# Designing a minibinder against an AbiEii/AbiGii family protein

The target is a Paenibacillus protein of the nucleotidyl transferase AbiEii/AbiGii toxin family, possibly a single domain of it.

Target sequence: MRHIYRVTEAIHSKGISYAIGGSGLLLSLGLISAMNDWDVMTEAPLDALIASLYKERIEVLPSGDEPFNSQYRLLVQTDDKPIEIIGSFQLKTDSGIARLPAISAHIWKGLAIASPEVWAVAYELMMRPHKAELLWTYLKVNGWHPDICTKLLQEPLPSAIRSKLEQFMISNP

Starting minibinder, 71 residues: MEVVEHYLRVILQLIDRGMSPQNVAMIAELIPRARRHIEELPPADRERARRQLDRLVRREARERREARRRQ

In silico complex, binder last:
């Protein structure tokens, strides 16, 4: 945990907002018991990240293979779990490019944690339906945020994913 | 100087990875930021840092020409 605190404090001290997604989100919700890496979302430009992380060993990576379309990725090398920073998280769909916002939904152990709604959609688009279903089920049992669902419905989502969000919008949160 | 050296290291990494459109765009974004940091250095360090960045800019230009020739 010490490396994620060091990295998130470095970027936060420069006024950069972030949100922990991926396995860190799932762990924060009690949906998994162990994780192998950290995924950090941000909307900040690459330059701001490079400047704030000048004490770290970083590697600037391309957005990755399809469906990934993010503005940038940074790998922060540690002697423990790798920390990947995803700049302006975006994924390709058959209808366009879906923007997946770095919304902080709650605080867990002092870390800003991303939206389960955003990452349920992200896991679907990344062809990880098992992890997506953990979040869909969590949202059905524990509630959802209509504002976040409305924001996601503005993106070019496949109809199956769109329908899941629309079901929430016709139900009570 | 530490921030300047960090920028130079990142720019070099991008050049070494190749002249993809994404890498070219990222390098183009970072060069003016590196220049701003260099101009904020004490005078004793500025000329050395300018020469280091200028070498990377020339290398990037050469790598772009060579990549275009191979197309």
């Amino acid at each position: 945990m010490r490396h994620i605190y060091r990295v998130t404090e470095a970027i936060h001290s420069k006024g950069i907002s972030y949100a922990i997604g991926g396995s860190g989100l799932l762990l924060s919700l009690g949906l998994i018991s162990a994780m192998n890496d950290w995924d950090v979302m941000t909307e900040a430009p690459l330059d701001a990240l490079i400047a704030s992380l000048y004490k770290e060993r970083i590697e600037v990576l391309p957005s990755g293979d399809e469906p990934f379309n993010s503005q940038y990725r940074l790998l922060v090398q540690t002697d423990d779990k790798p920390i990947e920073i995803i700049g302006s998280f975006q994924l390709k769909t058959d209808s366009g490019i879906a923007r997946l916002p770095a919304i902080s939904a709650h605080i867990w152990k002092g870390l800003a944690i991303a939206s389960p709604e955003v990452w349920a959609v992200a896991y679907e688009l990344m062809m990880r339906p098992h992890k997506a279903e953990l979040l869909w089920t969590y949202l059905k049992v524990n509630g959802w945020h209509p504002d976040i669902c409305t924001k996601l419905l503005q993106e070019p989502l496949p109809s199956a994913i769109r329908s899941k969000l629309e079901q929430f919008m016709i139900s009570n949160p | 100087m530490e921030v300047v050296e960090h920028y130079l290291r990142v720019i070099l990494q991008l050049i070494d990875r190749g002249m993809s459109p994404q890498n070219v765009a990222m390098i183009a974004e970072l060069i003016p930021r590196a220049r701003r940091h260099i101009e904020e250095l004490p005078p004793a360090d500025r000329e050395r840092a300018r020469r280091q960045l200028d070498r990377l800019v020339r290398r990037e230009a050469r790598e772009r020409r060579e990549a275009r020739r191979r197309q």

The site spans a target helix (L46, D47, I50, A51, L53), a strand (I58, E59, V60) and adjoining loops (Y54, E56, L61 to S63). The binder faces it with helices 1 and 2.

All structures and changes in binding described here are predictions, not measurements. Each round changes one binder residue in the reference, the best design up to that point.

## Round 1: E29Y

In helix 2 of the binder, E29 only grazes target L46 and D47. The E29Y variant, set against the starting design, is predicted to be a much stronger binder, and becomes the reference.

Y29 lies against both residues and hydrogen bonds to the side chain and backbone of D47. Replacing a negative charge near an aspartate with a ring bearing a hydrogen-bond donor probably explains the gain.

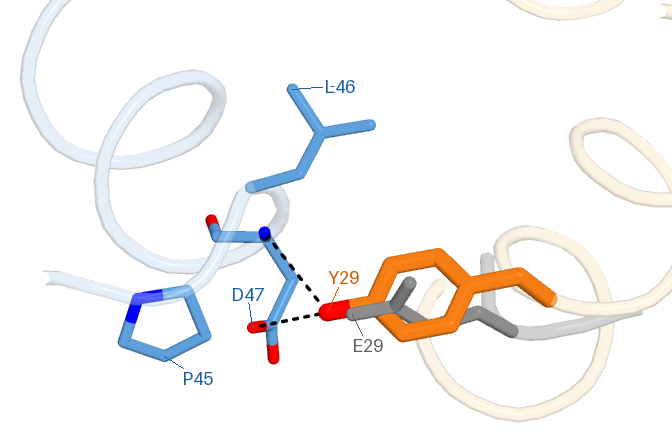
E29Y beside target P45, L46 and D47, with the old side chain gray, the new one orange and target residues blue. The close-ups each come from a single predicted structure, whose polar contacts are dashed; some don't hold up in repeat predictions, and the text doesn't count them.

## Round 2: Y29F

This change removes the hydroxyl through which binder Y29 hydrogen bonds to target D47. With Y29F in place, predicted binding is weaker than for the reference, so tyrosine stays.

F29 still rests against D47, but loses the hydrogen bonds and the L46 contact. The ring alone appears insufficient.

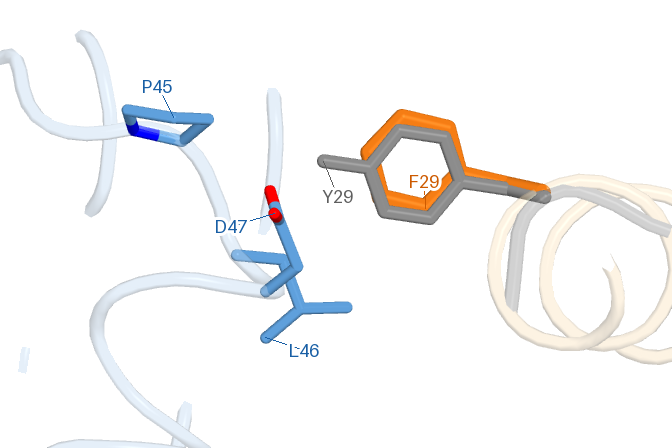
Y29F with target P45, L46 and D47.

## Round 3: R17M

Binder R17, in helix 1, forms a salt bridge with target E59 and a hydrogen bond to the V60 backbone. The change to methionine loosens the binder's modelled hold and is dropped.

M17 touches target P62 but can make neither polar interaction. That nonpolar contact seems a poor trade for them.

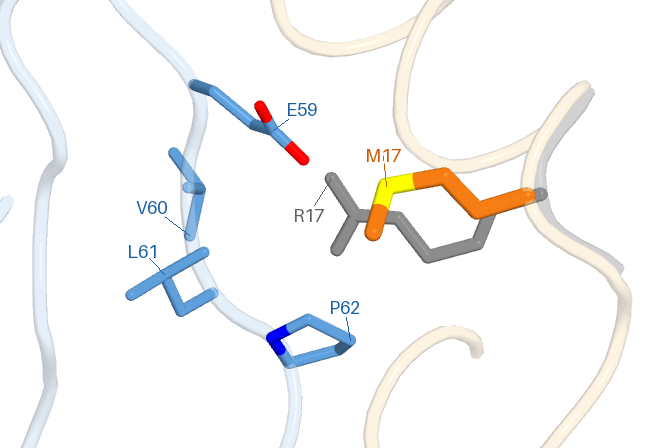
R17M with target E59, V60, L61 and P62.

## Round 4: H6Y

Binder H6, in helix 1, sits among target I50, L53, Y54 and I58, hydrogen bonding to the backbones of I50 and L53. Should H6Y be made, recognition of the target is expected to deteriorate sharply. H6 stays.

The variant cannot be placed reliably on the target, so its contacts are unknown. Tyrosine may be too bulky here, or unable to meet the backbone groups.

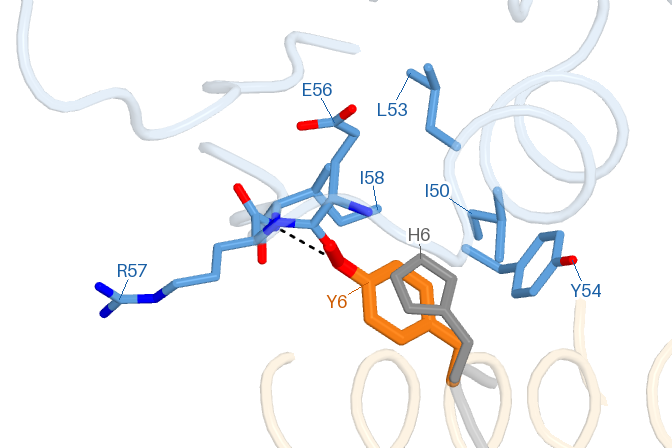
H6Y with target I50, L53, Y54, E56 and I58.

## Round 5: Q22Y

Binder Q22, in helix 2, hydrogen bonds to the backbone and side chain of target S63. The Q22Y variant is computed to bind about as well as the reference and is not adopted.

Y22 hydrogen bonds to the L61 backbone instead and lies along L61, P62 and S63. The gains and losses may cancel.

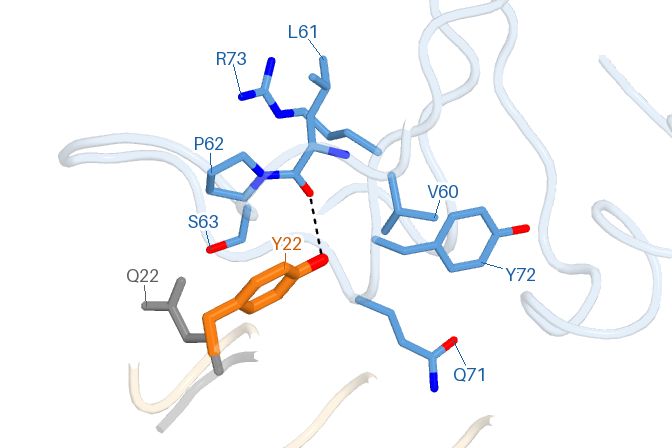
Q22Y with target L61, P62, S63 and Q71.

## Round 6: R9F

Binder R9, in helix 1, makes only glancing contact with target Y54. With R9F in place, predicted binding is about the same, and the reference stands.

F9 merely brushes target I58, so this position seems peripheral. Binder Y29 also loses its L46 contact and its bond to the D47 backbone, at no evident cost.

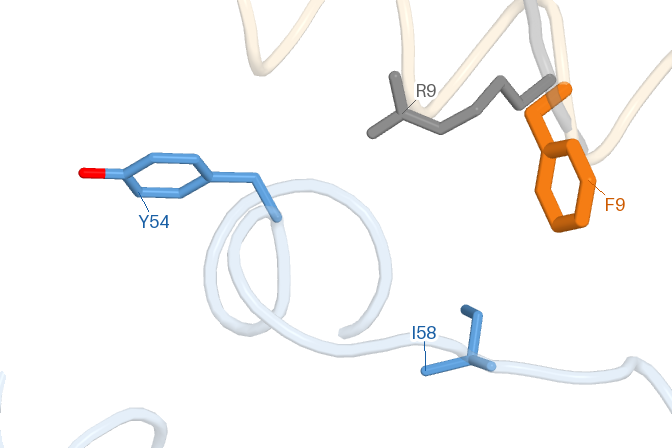
R9F with target Y54 and I58.

## Round 7: Y29T

Binder Y29 lies against target L46 and D47 and hydrogen bonds to D47. Changing it to threonine makes the modelled hold far looser, and Y29 is retained.

No trustworthy bound arrangement emerges. Threonine has a hydroxyl too, but is probably too short to deliver it to D47, and it lacks the ring's contact surface.

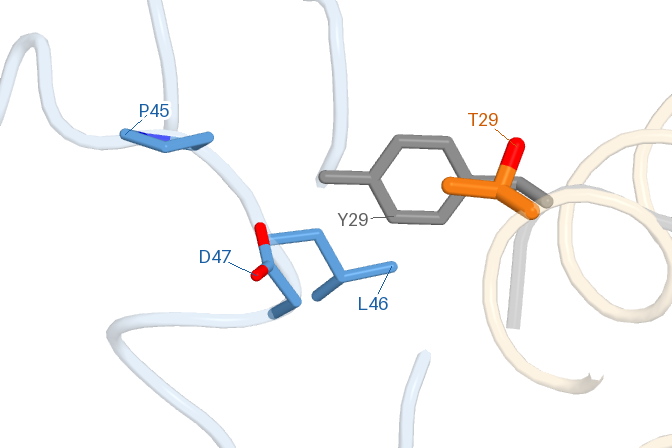
Y29T with target P45, L46 and D47.

## Round 8: E2Y

Binder E2, at the start of helix 1, rests against target Y54. Should E2Y be made, recognition is predicted to decline, so E2 stays.

Y2 also touches Y54, while binder H6 loses its hydrogen bond to the I50 backbone. A small shift of the helix could be responsible, but the contacts do not settle it.

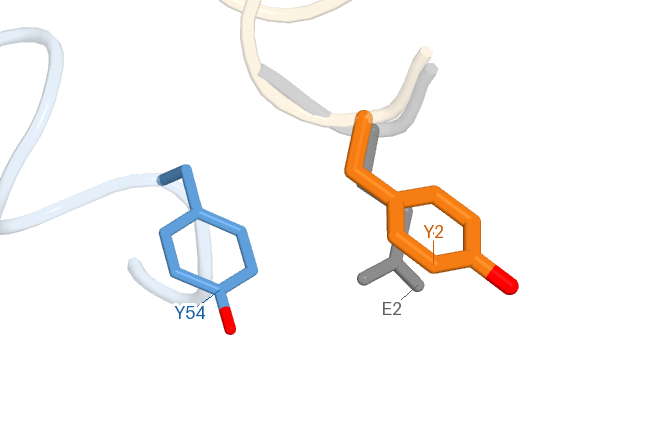
E2Y with target Y54.

## Round 9: Y7F

Binder Y7, in helix 1, covers target D47, I50 and A51 and hydrogen bonds to the D47 backbone. The Y7F variant is predicted to be a much stronger binder and becomes the reference.

F7 keeps the packing without the hydrogen bond. In helix 2, L30 picks up contact with target L46, while Y29 gives up that contact and its bond to the D47 backbone, keeping the one to the side chain.

The contacts alone do not explain so large a gain. Possibly the Y7 hydroxyl costs more to strip of water than its bond repays. Compare round 2: the same substitution has opposite predicted effects at two positions touching D47.

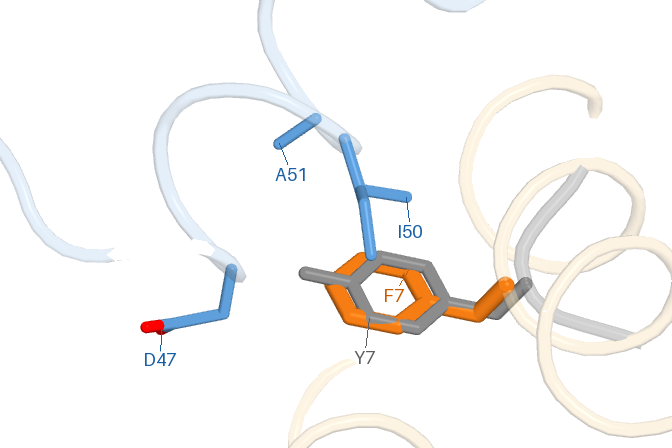
Y7F with target D47, I50 and A51.

## Round 10: E2D

This change shortens binder E2, which lies against target Y54, and keeps its charge. With E2D in place, computed binding is about the same as for the reference, which is kept.

D2 still reaches Y54, so the extra length of glutamate seems to matter little.

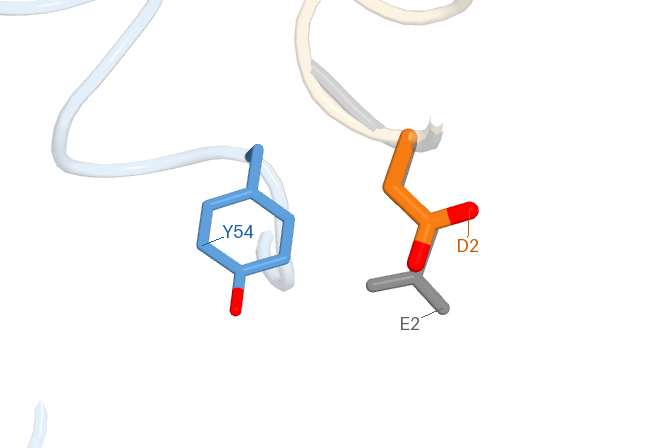
E2D with target Y54.

## Round 11: L14S

Binder L14, in helix 1, makes a hydrophobic contact with target V60. Changing it to serine loosens the predicted hold, and leucine stays.

S14 hardly reaches V60. Binder V10 now touches that residue, but H6, Q13 and Q22 each lose hydrogen bonding to the target. Leucine probably both covers V60 and helps set the angle at which the binder docks.

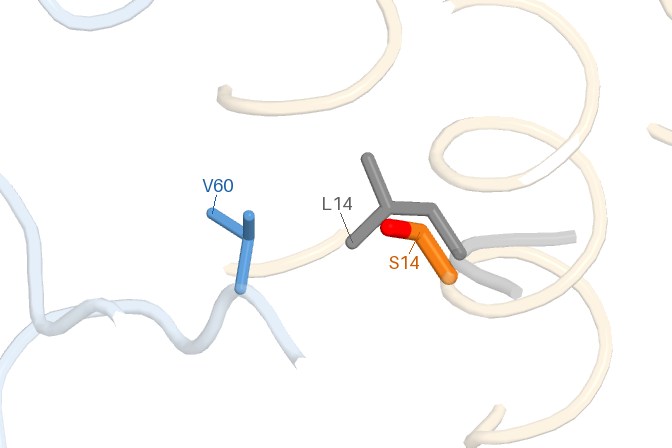
L14S with target V60.

## Round 12: Q13R

Binder Q13, in helix 1, hydrogen bonds to the backbones of target I58 and V60 and lies against E59. Should Q13R be made, recognition is expected to deteriorate, so the change is discarded.

R13 keeps only the I58 bond and brings its positive charge close to target R57. Repulsion and the lost contacts are the likely causes. A nearby acid such as E59 does not guarantee a salt bridge.

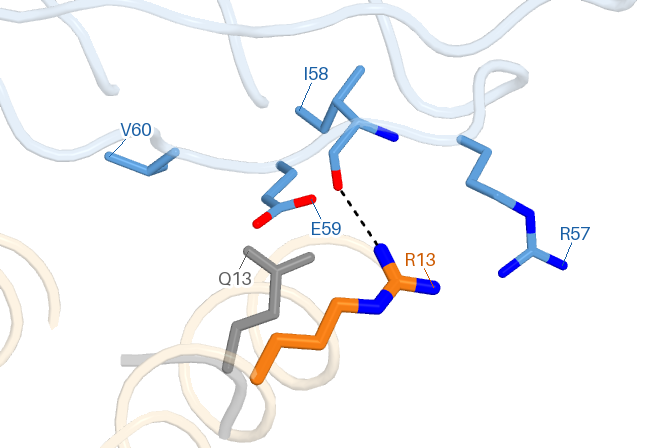
Q13R with target R57, I58, E59 and V60.

## Round 13: H6Q

In the current reference, binder H6 touches target I50, Y54 and I58 and hydrogen bonds to the backbones of I50, L53 and E56. The H6Q variant is predicted to be a stronger binder and becomes the reference.

Q6 keeps the packing and the bonds to L53 and E56. The I50 bond goes, as does the bond from binder Q13 to V60. Since no contact is added, the gain may come from a flexible amide meeting the backbone with better geometry than a rigid ring.

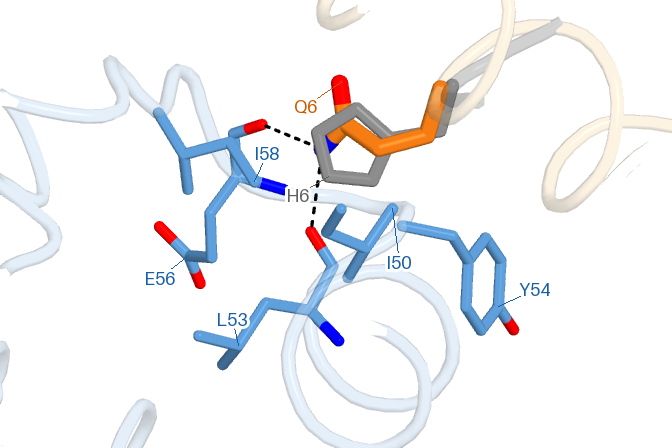
H6Q with target I50, L53, Y54, E56 and I58.

## Round 14: Q22N

Binder Q22 touches target S63 and hydrogen bonds to its backbone and side chain. With Q22N in place, predicted binding is essentially unchanged, and Q22 stays.

The shorter N22 keeps just the side-chain bond. Together with round 5, this suggests a tolerant edge of the interface.

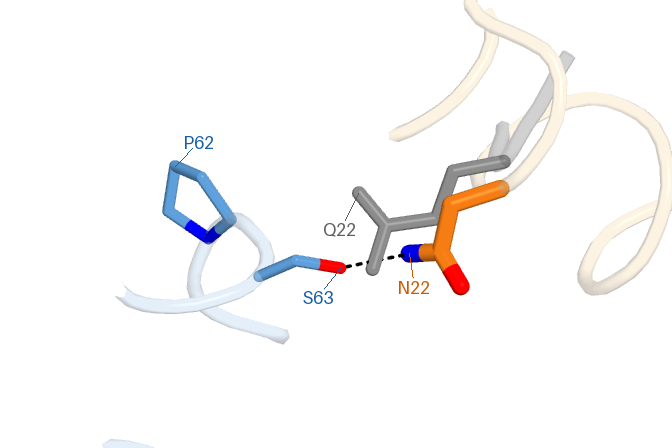
Q22N with target P62 and S63.

## Round 15: Q6M

Binder Q6 fits among target I50, Y54 and I58 and hydrogen bonds to the L53 and E56 backbones. Changing it to methionine loosens the modelled hold, so Q6 is retained.

M6 is similar in size and touches the same side chains, but makes no hydrogen bonds. Although binder Q13 regains its V60 bond, the unpartnered backbone groups around position 6 probably cost more.

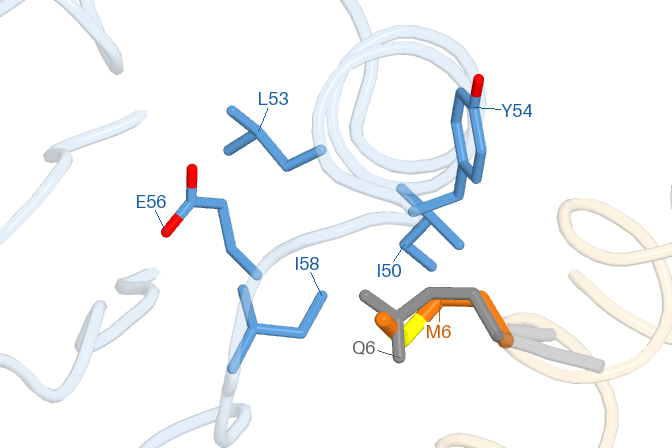
Q6M with target I50, L53, Y54, E56 and I58.

## Round 16: E2Y

Binder E2 still rests against target Y54, but the reference now carries F7 and Q6. Should E2Y be made here, recognition is predicted to continue about unaltered, and E2 stays.

Y2 again touches Y54, while binder Q22 loses some of its contact with S63. The penalty of round 8 does not recur, so the effect may depend on neighboring residues. In neither setting does tyrosine help.

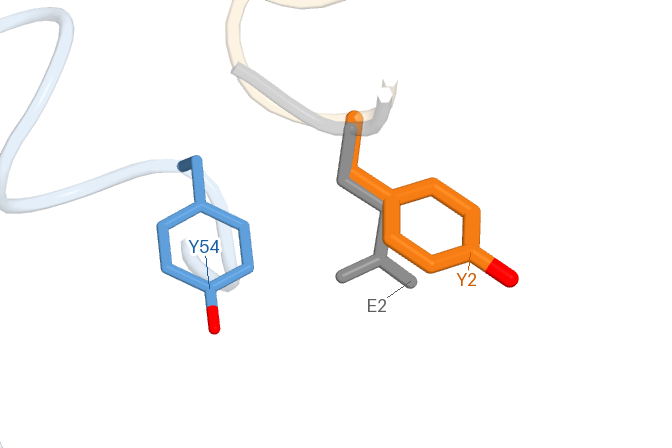
E2Y with target Y54.

## What this target wants from a binder

The best design is H6Q+Y7F+E29Y, predicted to bind far more strongly than the start, with a confidently modelled interface.

Final sequence: MEVVEQFLRVILQLIDRGMSPQNVAMIAYLIPRARRHIEELPPADRERARRQLDRLVRREARERREARRRQ

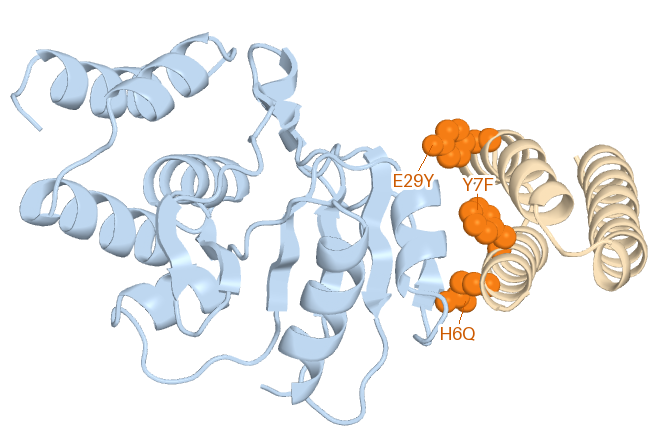
The final complex, with the target pale blue, the binder pale orange and the side chains that differ from the start as orange spheres.

The predictions favor a nonpolar center with precisely placed polar groups around it. Binder position 7 prefers phenylalanine over target I50 and A51, and position 14 prefers leucine against V60. Binder V3, V10, M26 and L30 complete the nonpolar face, and R33 pairs with target D47, though these go untested.

Among the polar contacts, the predictions favor tyrosine at binder position 29, long enough to hydrogen bond to target D47, and glutamine at 6, meeting the L53 and E56 backbones. Along the target strand they favor glutamine at 13 for the I58 backbone and arginine at 17 for E59 and V60. Binder positions 2, 9 and 22 allow some variation, with no predicted gain.

They argue against an acidic, short or purely nonpolar side chain at binder position 29, tyrosine at 6 or 7, methionine at 6 or 17, a small polar residue at 14, and a positive charge at 13 beside target R57.